Designing a minibinder against a Vibrio phosphoglycerate mutase

The target is the 2,3-diphosphoglycerate-dependent phosphoglycerate mutase of an unclassified Vibrio, possibly one domain of it: MLLIKKPFIFMRHGETQANQGNLFCGATDIPLNESGREQAIKARRVLKKLDISNLNVISSSMQRAQQTTQLALPDVNFVTNADLSERSWGEWEMTAITHSVSYFDTPPGGEPWSAFIHRVTQALNNILLANEFPLIVAHSGVYRVIQFHATGSPNGARVPNATPVRFWPEADSWQQQIVQE

The starting binder is a 75-residue miniprotein: MYTEIEMRRMLFLALSKFMDENGFKKYSELDDDDLDEFLRKFAEENGMSEEEREEAAKMFKELIKEFKNEEPVVN

Predicted structure:
């Protein structure tokens, strides 16, 4: 299943205690920490450059994504989508990330990467079919699914918390750019 | 027929499926015989010519090296 070639804006949720502590966190539904709330509020200035009155806003149903959306866009209604939830890490949830983990590894009780790609791609495509120019607020793993479609691998640079990224198709590939003030 | 990006996506998903079907939980559990069987199955399922099989094997080696050279902290 290919990602539908339509432009969109992506934003990773603000910092949580799990991010600060370098812990695996997917299905564990924790809130933003104070730094994450500040990041989301700062994103308002960047988002104003995008004429947000015309954007359809869709957030992951997880509270860290919803809180980021609420703080970054305090006067904008948004829809939630549970299939944009982060990859479940199973028994590794809330444990330390002490070394590299292969994308081909499946944590016990966790979500295989291929299954995660499938559900996220389906959710992204449903959003892209229904919305002219969506803003999608979700997770690091969802960004990795977009990278997988763009380059053939989820590997690559990390996306900063609460940082809007514009994606658009170009020829047979995808381009991305961090939105600048 | 396949672009580099398309072949990389196909190989990534096919390996993930192969591991799941054969009960592998970690990439480190696969030996050279397992990888040879994966590549044969991949080429057969996609109707690949001998030239395409060689290209897929080369891209697979490049793809796997990419993950071994990742930063110590991933995700």
């Amino acid at each position: 299943m290919l990602l539908i070639k339509k432009p969109f804006i992506f934003m990773r949720h603000g910092e949580t205690q799990a991010n600060q502590g370098n812990l695996f966190c997917g299905a564990t539904d924790i809130p933003l920490n104070e730094s994450g709330r500040e990041q989301a509020i700062k994103a308002r200035r960047v988002l104003k450059k995008l004429d947000i009155s015309n954007l359809n806003v869709i957030s992951s149903s997880m509270q860290r994504a919803q809180q980021t959306t609420q703080l970054a866009l305090p006067d904008v209604n948004f829809v939630t989508n549970a299939d944009l939830s982060e990859r479940s890490w199973g028994e590794w949830e809330m444990t330390a990330i002490t070394h590299s983990v292969s994308y081909f590894d499946t944590p016990p009780g966790g979500e295989p990467w291929s299954a995660f790609i499938h559900r996220v791609t389906q959710a992204l495509n449903n959003i892209l079919l229904a919305n002219e120019f969506p803003l999608i607020v979700a997770h690091s793993g969802v960004y990795r699914v977009i990278q997988f479609h763009a380059t053939g691998s989820p590997n690559g640079a990390r996306v900063p918390n609460a940082t809007p990224v514009r994606f658009w198709p170009e020829a047979d590939s995808w381009q991305q750019q961090i939105v600048q003030e | 027929m396949y672009t580099e990006i398309e072949m990389r996506r196909m190989l990534f998903l096919a390996l993930s499926k192969f591991m799941d079907e054969n009960g592998f939980k970690k990439y480190s559990e696969l030996d050279d015989d397992d990888l040879d069987e994966f590549l044969r199955k991949f080429a057969e399922e996609n109707g690949m010519s001998e030239e395409e099989r060689e290209e897929a094997a080369k891209m697979f080696k490049e793809l796997i090296k990419e993950f071994k050279n990742e930063e110590p902290v991933v995700n």

The site on the target combines helical residues, including Trp113, Ser114, Ile117 and Phe148, with loops carrying Tyr103 to Thr106 and Gly152 to Asn155. The binder meets it with its first helix, the following loop, its third helix and its tail. All structures and outcomes here are computed, not measured. Each trial alters the incumbent, the best binder so far, and is judged against it.

Does asparagine in place of Leu13 tend to improve or spoil binding? The prediction is that it spoils it. From the binder's first helix, leucine packs against the target's Ile117 and Phe148, whereas asparagine keeps only Phe148. The binder's Ser16 also loses its hydrogen bond to target Ser114. A polar amide is probably a poor partner for this greasy patch, and leucine stays.

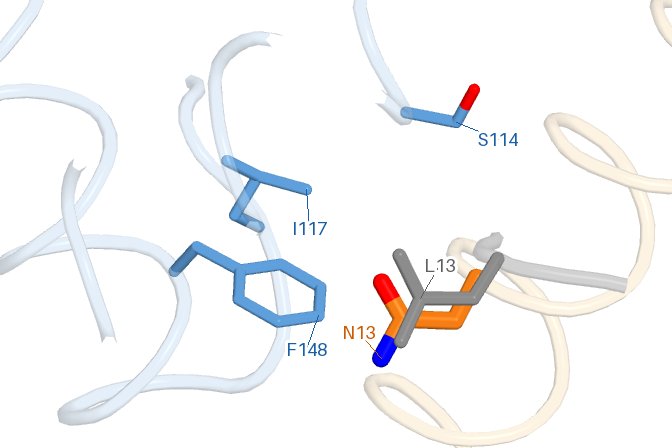
Asparagine in place of Leu13, with the old side chain in gray, the new one in orange, and target Ser114, Ile117 and Phe148 in blue. Throughout, dashed lines are the polar contacts of just the one model drawn; the text counts only contacts that most of the models share.

True or false: with glutamate in place of Arg9, the binder falls short of the incumbent? True, and predicted binding is far weaker. Arginine, also in the first helix, lies against target Phe148, His149 and Gly152. Glutamate gives up Gly152, reaches target Leu2 and hydrogen bonds to His149, while the binder's Arg8 loses its bond to the backbone of target Thr151. The shorter, negative side chain may unsettle this end of the helix by more than its new bond repays. Arginine is kept.

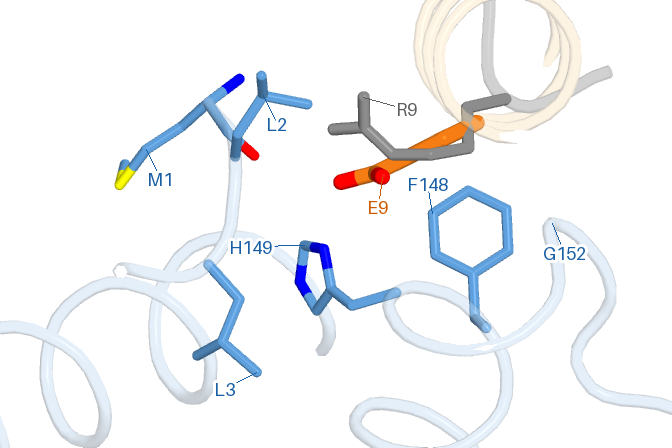
Glutamate in place of Arg9, near target Leu2, Phe148, His149 and Gly152.

Do leucine in place of Ser16 and arginine in place of Asn75 together do anything to binding? Not really; the pair is predicted to be neutral. In the first helix, leucine trades serine's hydrogen bond to target Ser114 for packing against target Phe104 and Trp113. At the tail's tip, where asparagine hardly reaches the target, arginine rests on target Asn19 but nears the like charge of target Arg158. Gains and costs may cancel, and neither change is adopted.

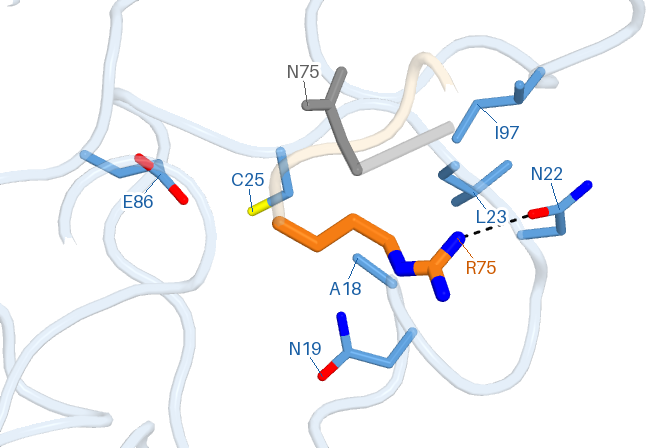
Arginine in place of Asn75, near target Asn19, Leu23 and Cys25, with the old binder laid onto the new pose.

If lysine were put in place of Leu13, would binding suffer? Yes, it is predicted to suffer badly. Leucine's packing against target Ile117 and Phe148 gives way to a mere brush with target Met1 and Phe148. Charged lysine fares even worse than neutral asparagine, which suggests that this spot needs a hydrocarbon side chain. The incumbent stands.

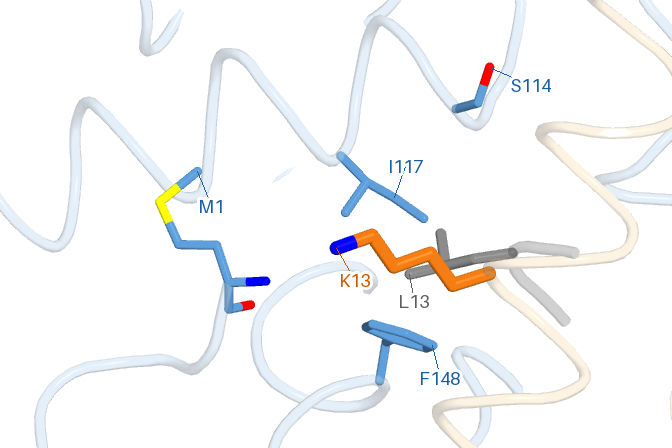
Lysine in place of Leu13, near target Met1, Ser114, Ile117 and Phe148.

Is threonine in place of Ile5 likely to help or harm binding? It is predicted to harm it. Both residues, near the start of the first helix, pack against target Thr151, so the local contacts do not explain the result. Farther off, the bond from binder Ser16 to target Ser114 disappears. Threonine's smaller nonpolar surface may anchor the helix less well, and isoleucine remains.

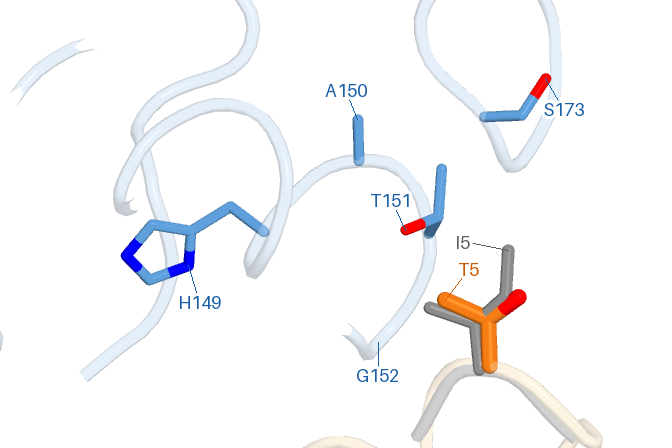
Threonine in place of Ile5, beside target Ala150, Thr151 and Gly152.

True or false: leucine in place of Phe67 leaves the binder weaker than the incumbent? False; predicted binding is now better. Phenylalanine, in the third helix, touches target Tyr103, Phe104, Pro154 and Asn155. Leucine keeps just the aromatic partners, and the binder's Ile64 now reaches Phe104 too. A smaller hydrophobic side chain perhaps lets the helix settle more comfortably against those rings. This design becomes the incumbent.

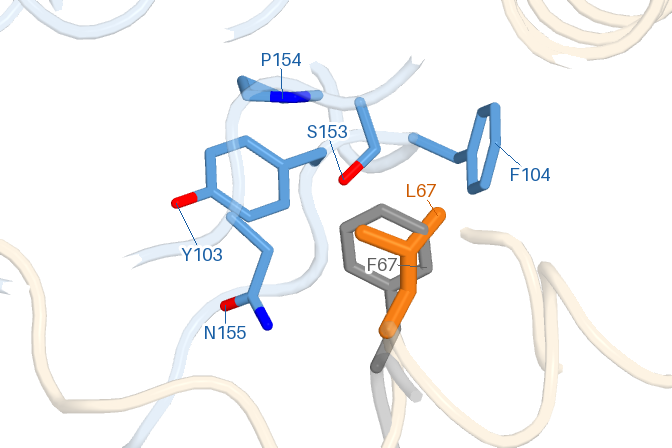
Leucine in place of Phe67, among target Tyr103, Phe104, Pro154 and Asn155.

Do glutamate in place of Asp20 and phenylalanine in place of Lys26 make any difference? Yes, together they strengthen predicted binding. Aspartate, in the first helix, has no lasting contact, but the longer glutamate reaches target Pro112 and hydrogen bonds to target Ser114. In the following loop, phenylalanine retains lysine's packing against target Asp105 and adds target Trp92, a natural partner for an aromatic ring. Either change could be responsible, and both are carried forward.

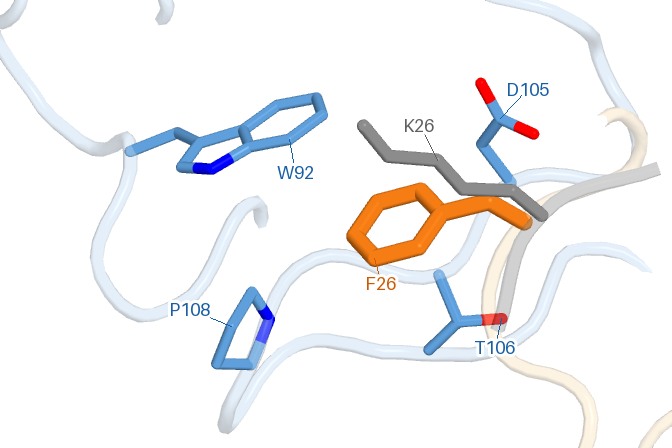
Phenylalanine in place of Lys26, near target Trp92, Asp105 and Thr106.

Would binding suffer with arginine in place of Asn75 on its own? No, it is expected to hold steady. In this incumbent, the terminal asparagine hydrogen bonds to the backbone of target Leu23 and Cys25. With arginine those bonds go, and the residue's own backbone bonds to target His13, Glu86 and Ser140 while retaining target Arg12. Its positive charge, however, lies near target Arg12 and Arg158, possibly offsetting any gain. Asparagine stays.

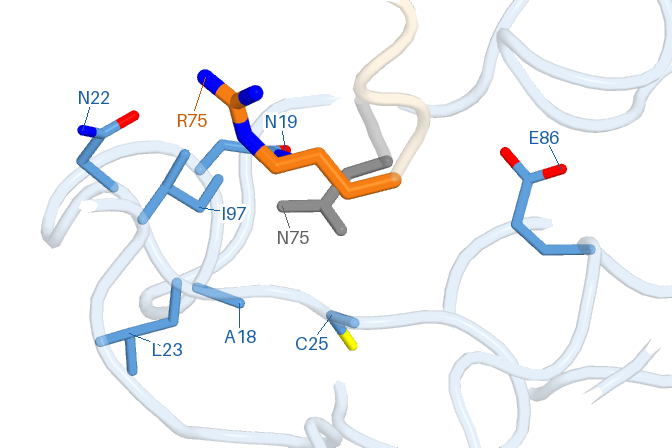
Arginine in place of Asn75, near target Asn19, Cys25, Glu86 and Ile97.

Does tyrosine in place of Phe26 tend to improve or spoil binding? In the prediction it seems to do neither. Both rings pack from the binder's loop against target Trp92 and Asp105, and the added hydroxyl finds no hydrogen bond partner on the target. The shared ring appears to do the work, so the incumbent keeps phenylalanine.

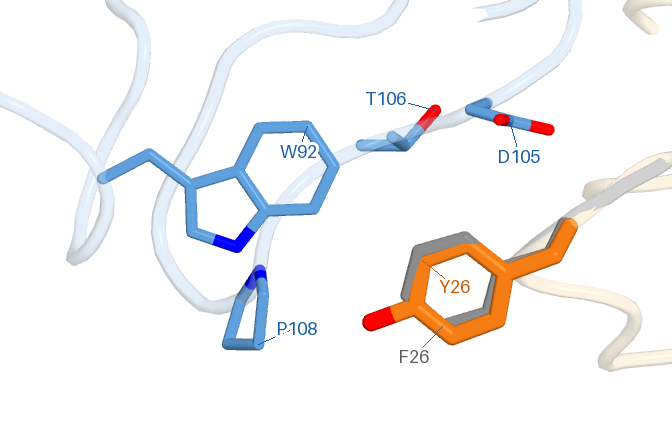
Tyrosine in place of Phe26, near target Trp92, Asp105 and Pro108.

True or false: with isoleucine in place of Val74, the binder no longer matches the incumbent? False; it is predicted to bind just as well. Valine, in the tail, packs against target Arg158 and bonds through its backbone to target Ser140, whereas isoleucine only grazes them. Elsewhere, binder Arg8 and Glu66 gain hydrogen bonds to target Ser153 and Asn155. These may compensate, or this tail contact may matter little. Valine is retained.

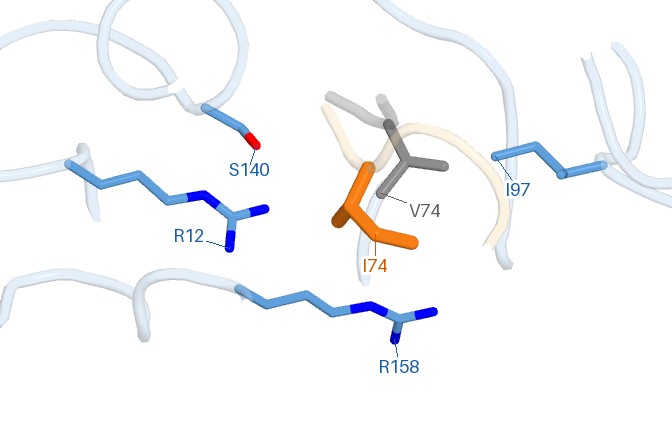
Isoleucine in place of Val74, near target Arg12, Ser140 and Arg158.

Does isoleucine in place of Phe12 affect binding at all? Yes, the prediction is stronger binding. Phenylalanine, midway along the first helix, spans target Tyr103, Phe104, Trp113, Ile117, Phe148 and Pro154. Isoleucine keeps only Phe104, Trp113 and Phe148, but the binder's Ser16 now packs against Phe104 and hydrogen bonds to both the side chain and backbone of target Ser114. Less bulk may let the helix seat better, so touching more residues need not mean fitting better. This is the new incumbent.

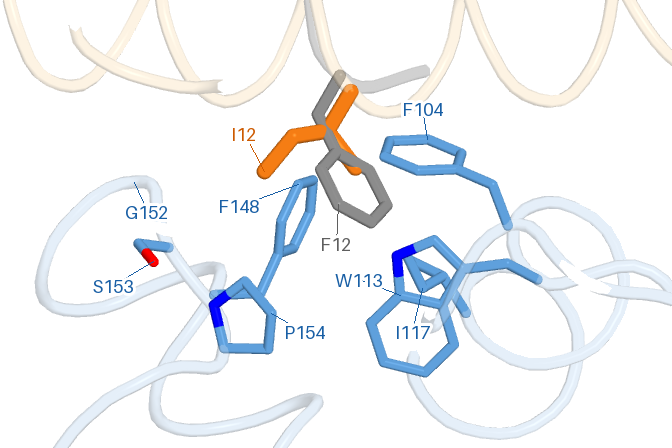
Isoleucine in place of Phe12, among target Phe104, Trp113, Ile117 and Phe148.

If isoleucine stood in place of Lys17, would binding suffer? No, predicted binding holds steady. Either residue only skims target Ser114 from the first helix, and although binder Glu20 picks up a hydrogen bond to that serine, no overall benefit follows. The position seems too peripheral for added hydrophobicity to count, and lysine stays.

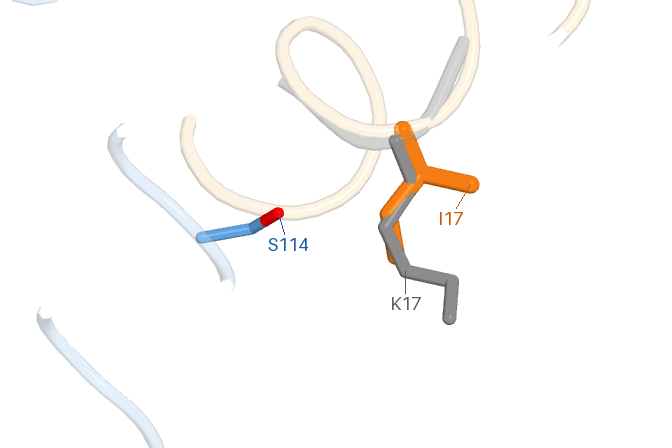
Isoleucine in place of Lys17, beside target Ser114.

Do phenylalanine in place of Leu15 and arginine in place of Asn75 tend to improve or spoil binding? Together they are predicted to spoil it. In the first helix, phenylalanine packs against target Phe104 as leucine does, but binder Tyr27 loses that partner and binder Ile12 loses target Trp113. In the tail, arginine exchanges asparagine's bonds to target Ala18, Asn19 and Leu23 for backbone bonds to target Arg12 and Ser140. Because arginine is neutral in an earlier incumbent, crowding by the new ring is a reasonable suspect, though that change is never tested alone. Both are dropped.

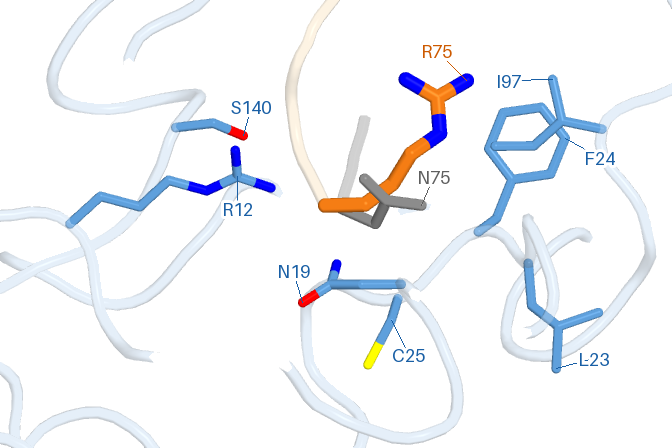
Arginine in place of Asn75, near target Arg12, Asn19, Ile97 and Ser140.

True or false: isoleucine in place of Ser16 gives weaker binding than the incumbent's? True, according to the prediction. Isoleucine packs against target Phe104 and Trp113 but cannot make serine's hydrogen bonds to target Ser114, and binder Leu13 slips off target Ser114 and Ile117. Leucine here, in an earlier paired trial, also forfeits hydrogen bonding without a net cost. The bonds may matter more now that the binder has Ile12, or isoleucine's branching near the backbone may fit poorly. Serine stays.

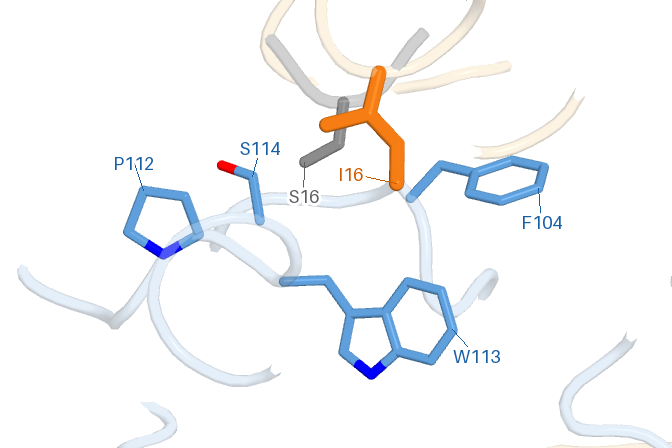
Isoleucine in place of Ser16, near target Phe104, Trp113 and Ser114.

Does proline in place of Glu71 do anything to binding? Yes, it is predicted to strengthen it. Glutamate, in the tail, hydrogen bonds to the backbone of target Ser100, while proline only lightly meets target Val101 and Tyr103. Its own contacts therefore do not explain the gain. Binder Leu67, however, now packs against target Tyr103 and Trp113, and proline's rigid ring may steady the tail and the adjoining helix. The change is kept.

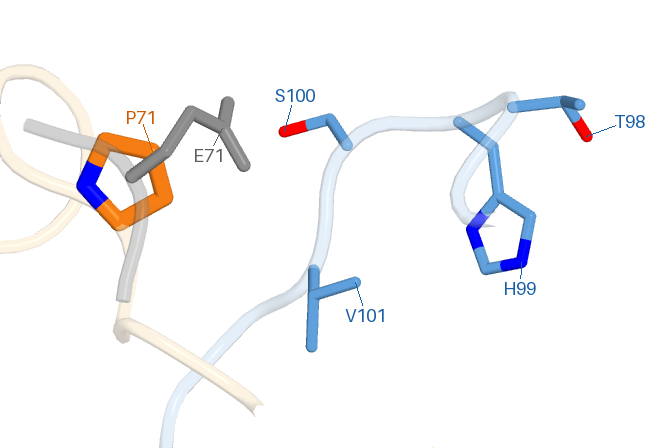
Proline in place of Glu71, near target His99, Ser100 and Val101.

That incumbent is the best design overall, with a confidently modelled interface and far better predicted binding than the start. It carries Ile12, Glu20, Phe26, Leu67 and Pro71: MYTEIEMRRMLILALSKFMEENGFKFYSELDDDDLDEFLRKFAEENGMSEEEREEAAKMFKELIKELKNEPPVVN

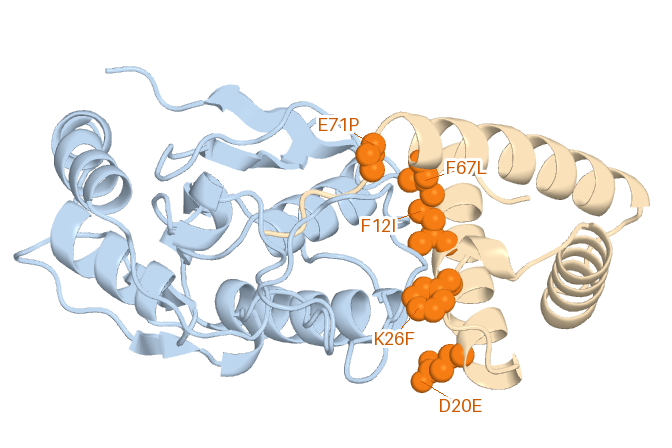
The final complex, with the target in pale blue, the binder in pale orange and the side chains that differ from the start as orange spheres.

Against this target, the predictions favor moderately sized hydrophobic side chains at the heart of the interface: binder Ile12 against target Trp113 and Phe148, Leu13 against target Ile117 and Phe148, and Leu67 against target Tyr103, Phe104 and Trp113. Around them, they favor binder Ile5 on target Thr151, Arg9 along target Phe148 and His149, and a small Ser16 bonding to target Ser114. They also favor Glu20 together with an aromatic residue at binder position 26, facing target Trp92, and a rigid Pro71 in the tail. Binder positions 17, 74 and 75 look tolerant of the changes tried.

The predictions argue against polar or charged residues at binder position 13, glutamate at 9, threonine at 5, isoleucine at 16, and bulky phenylalanine at 12, 67 and possibly 15.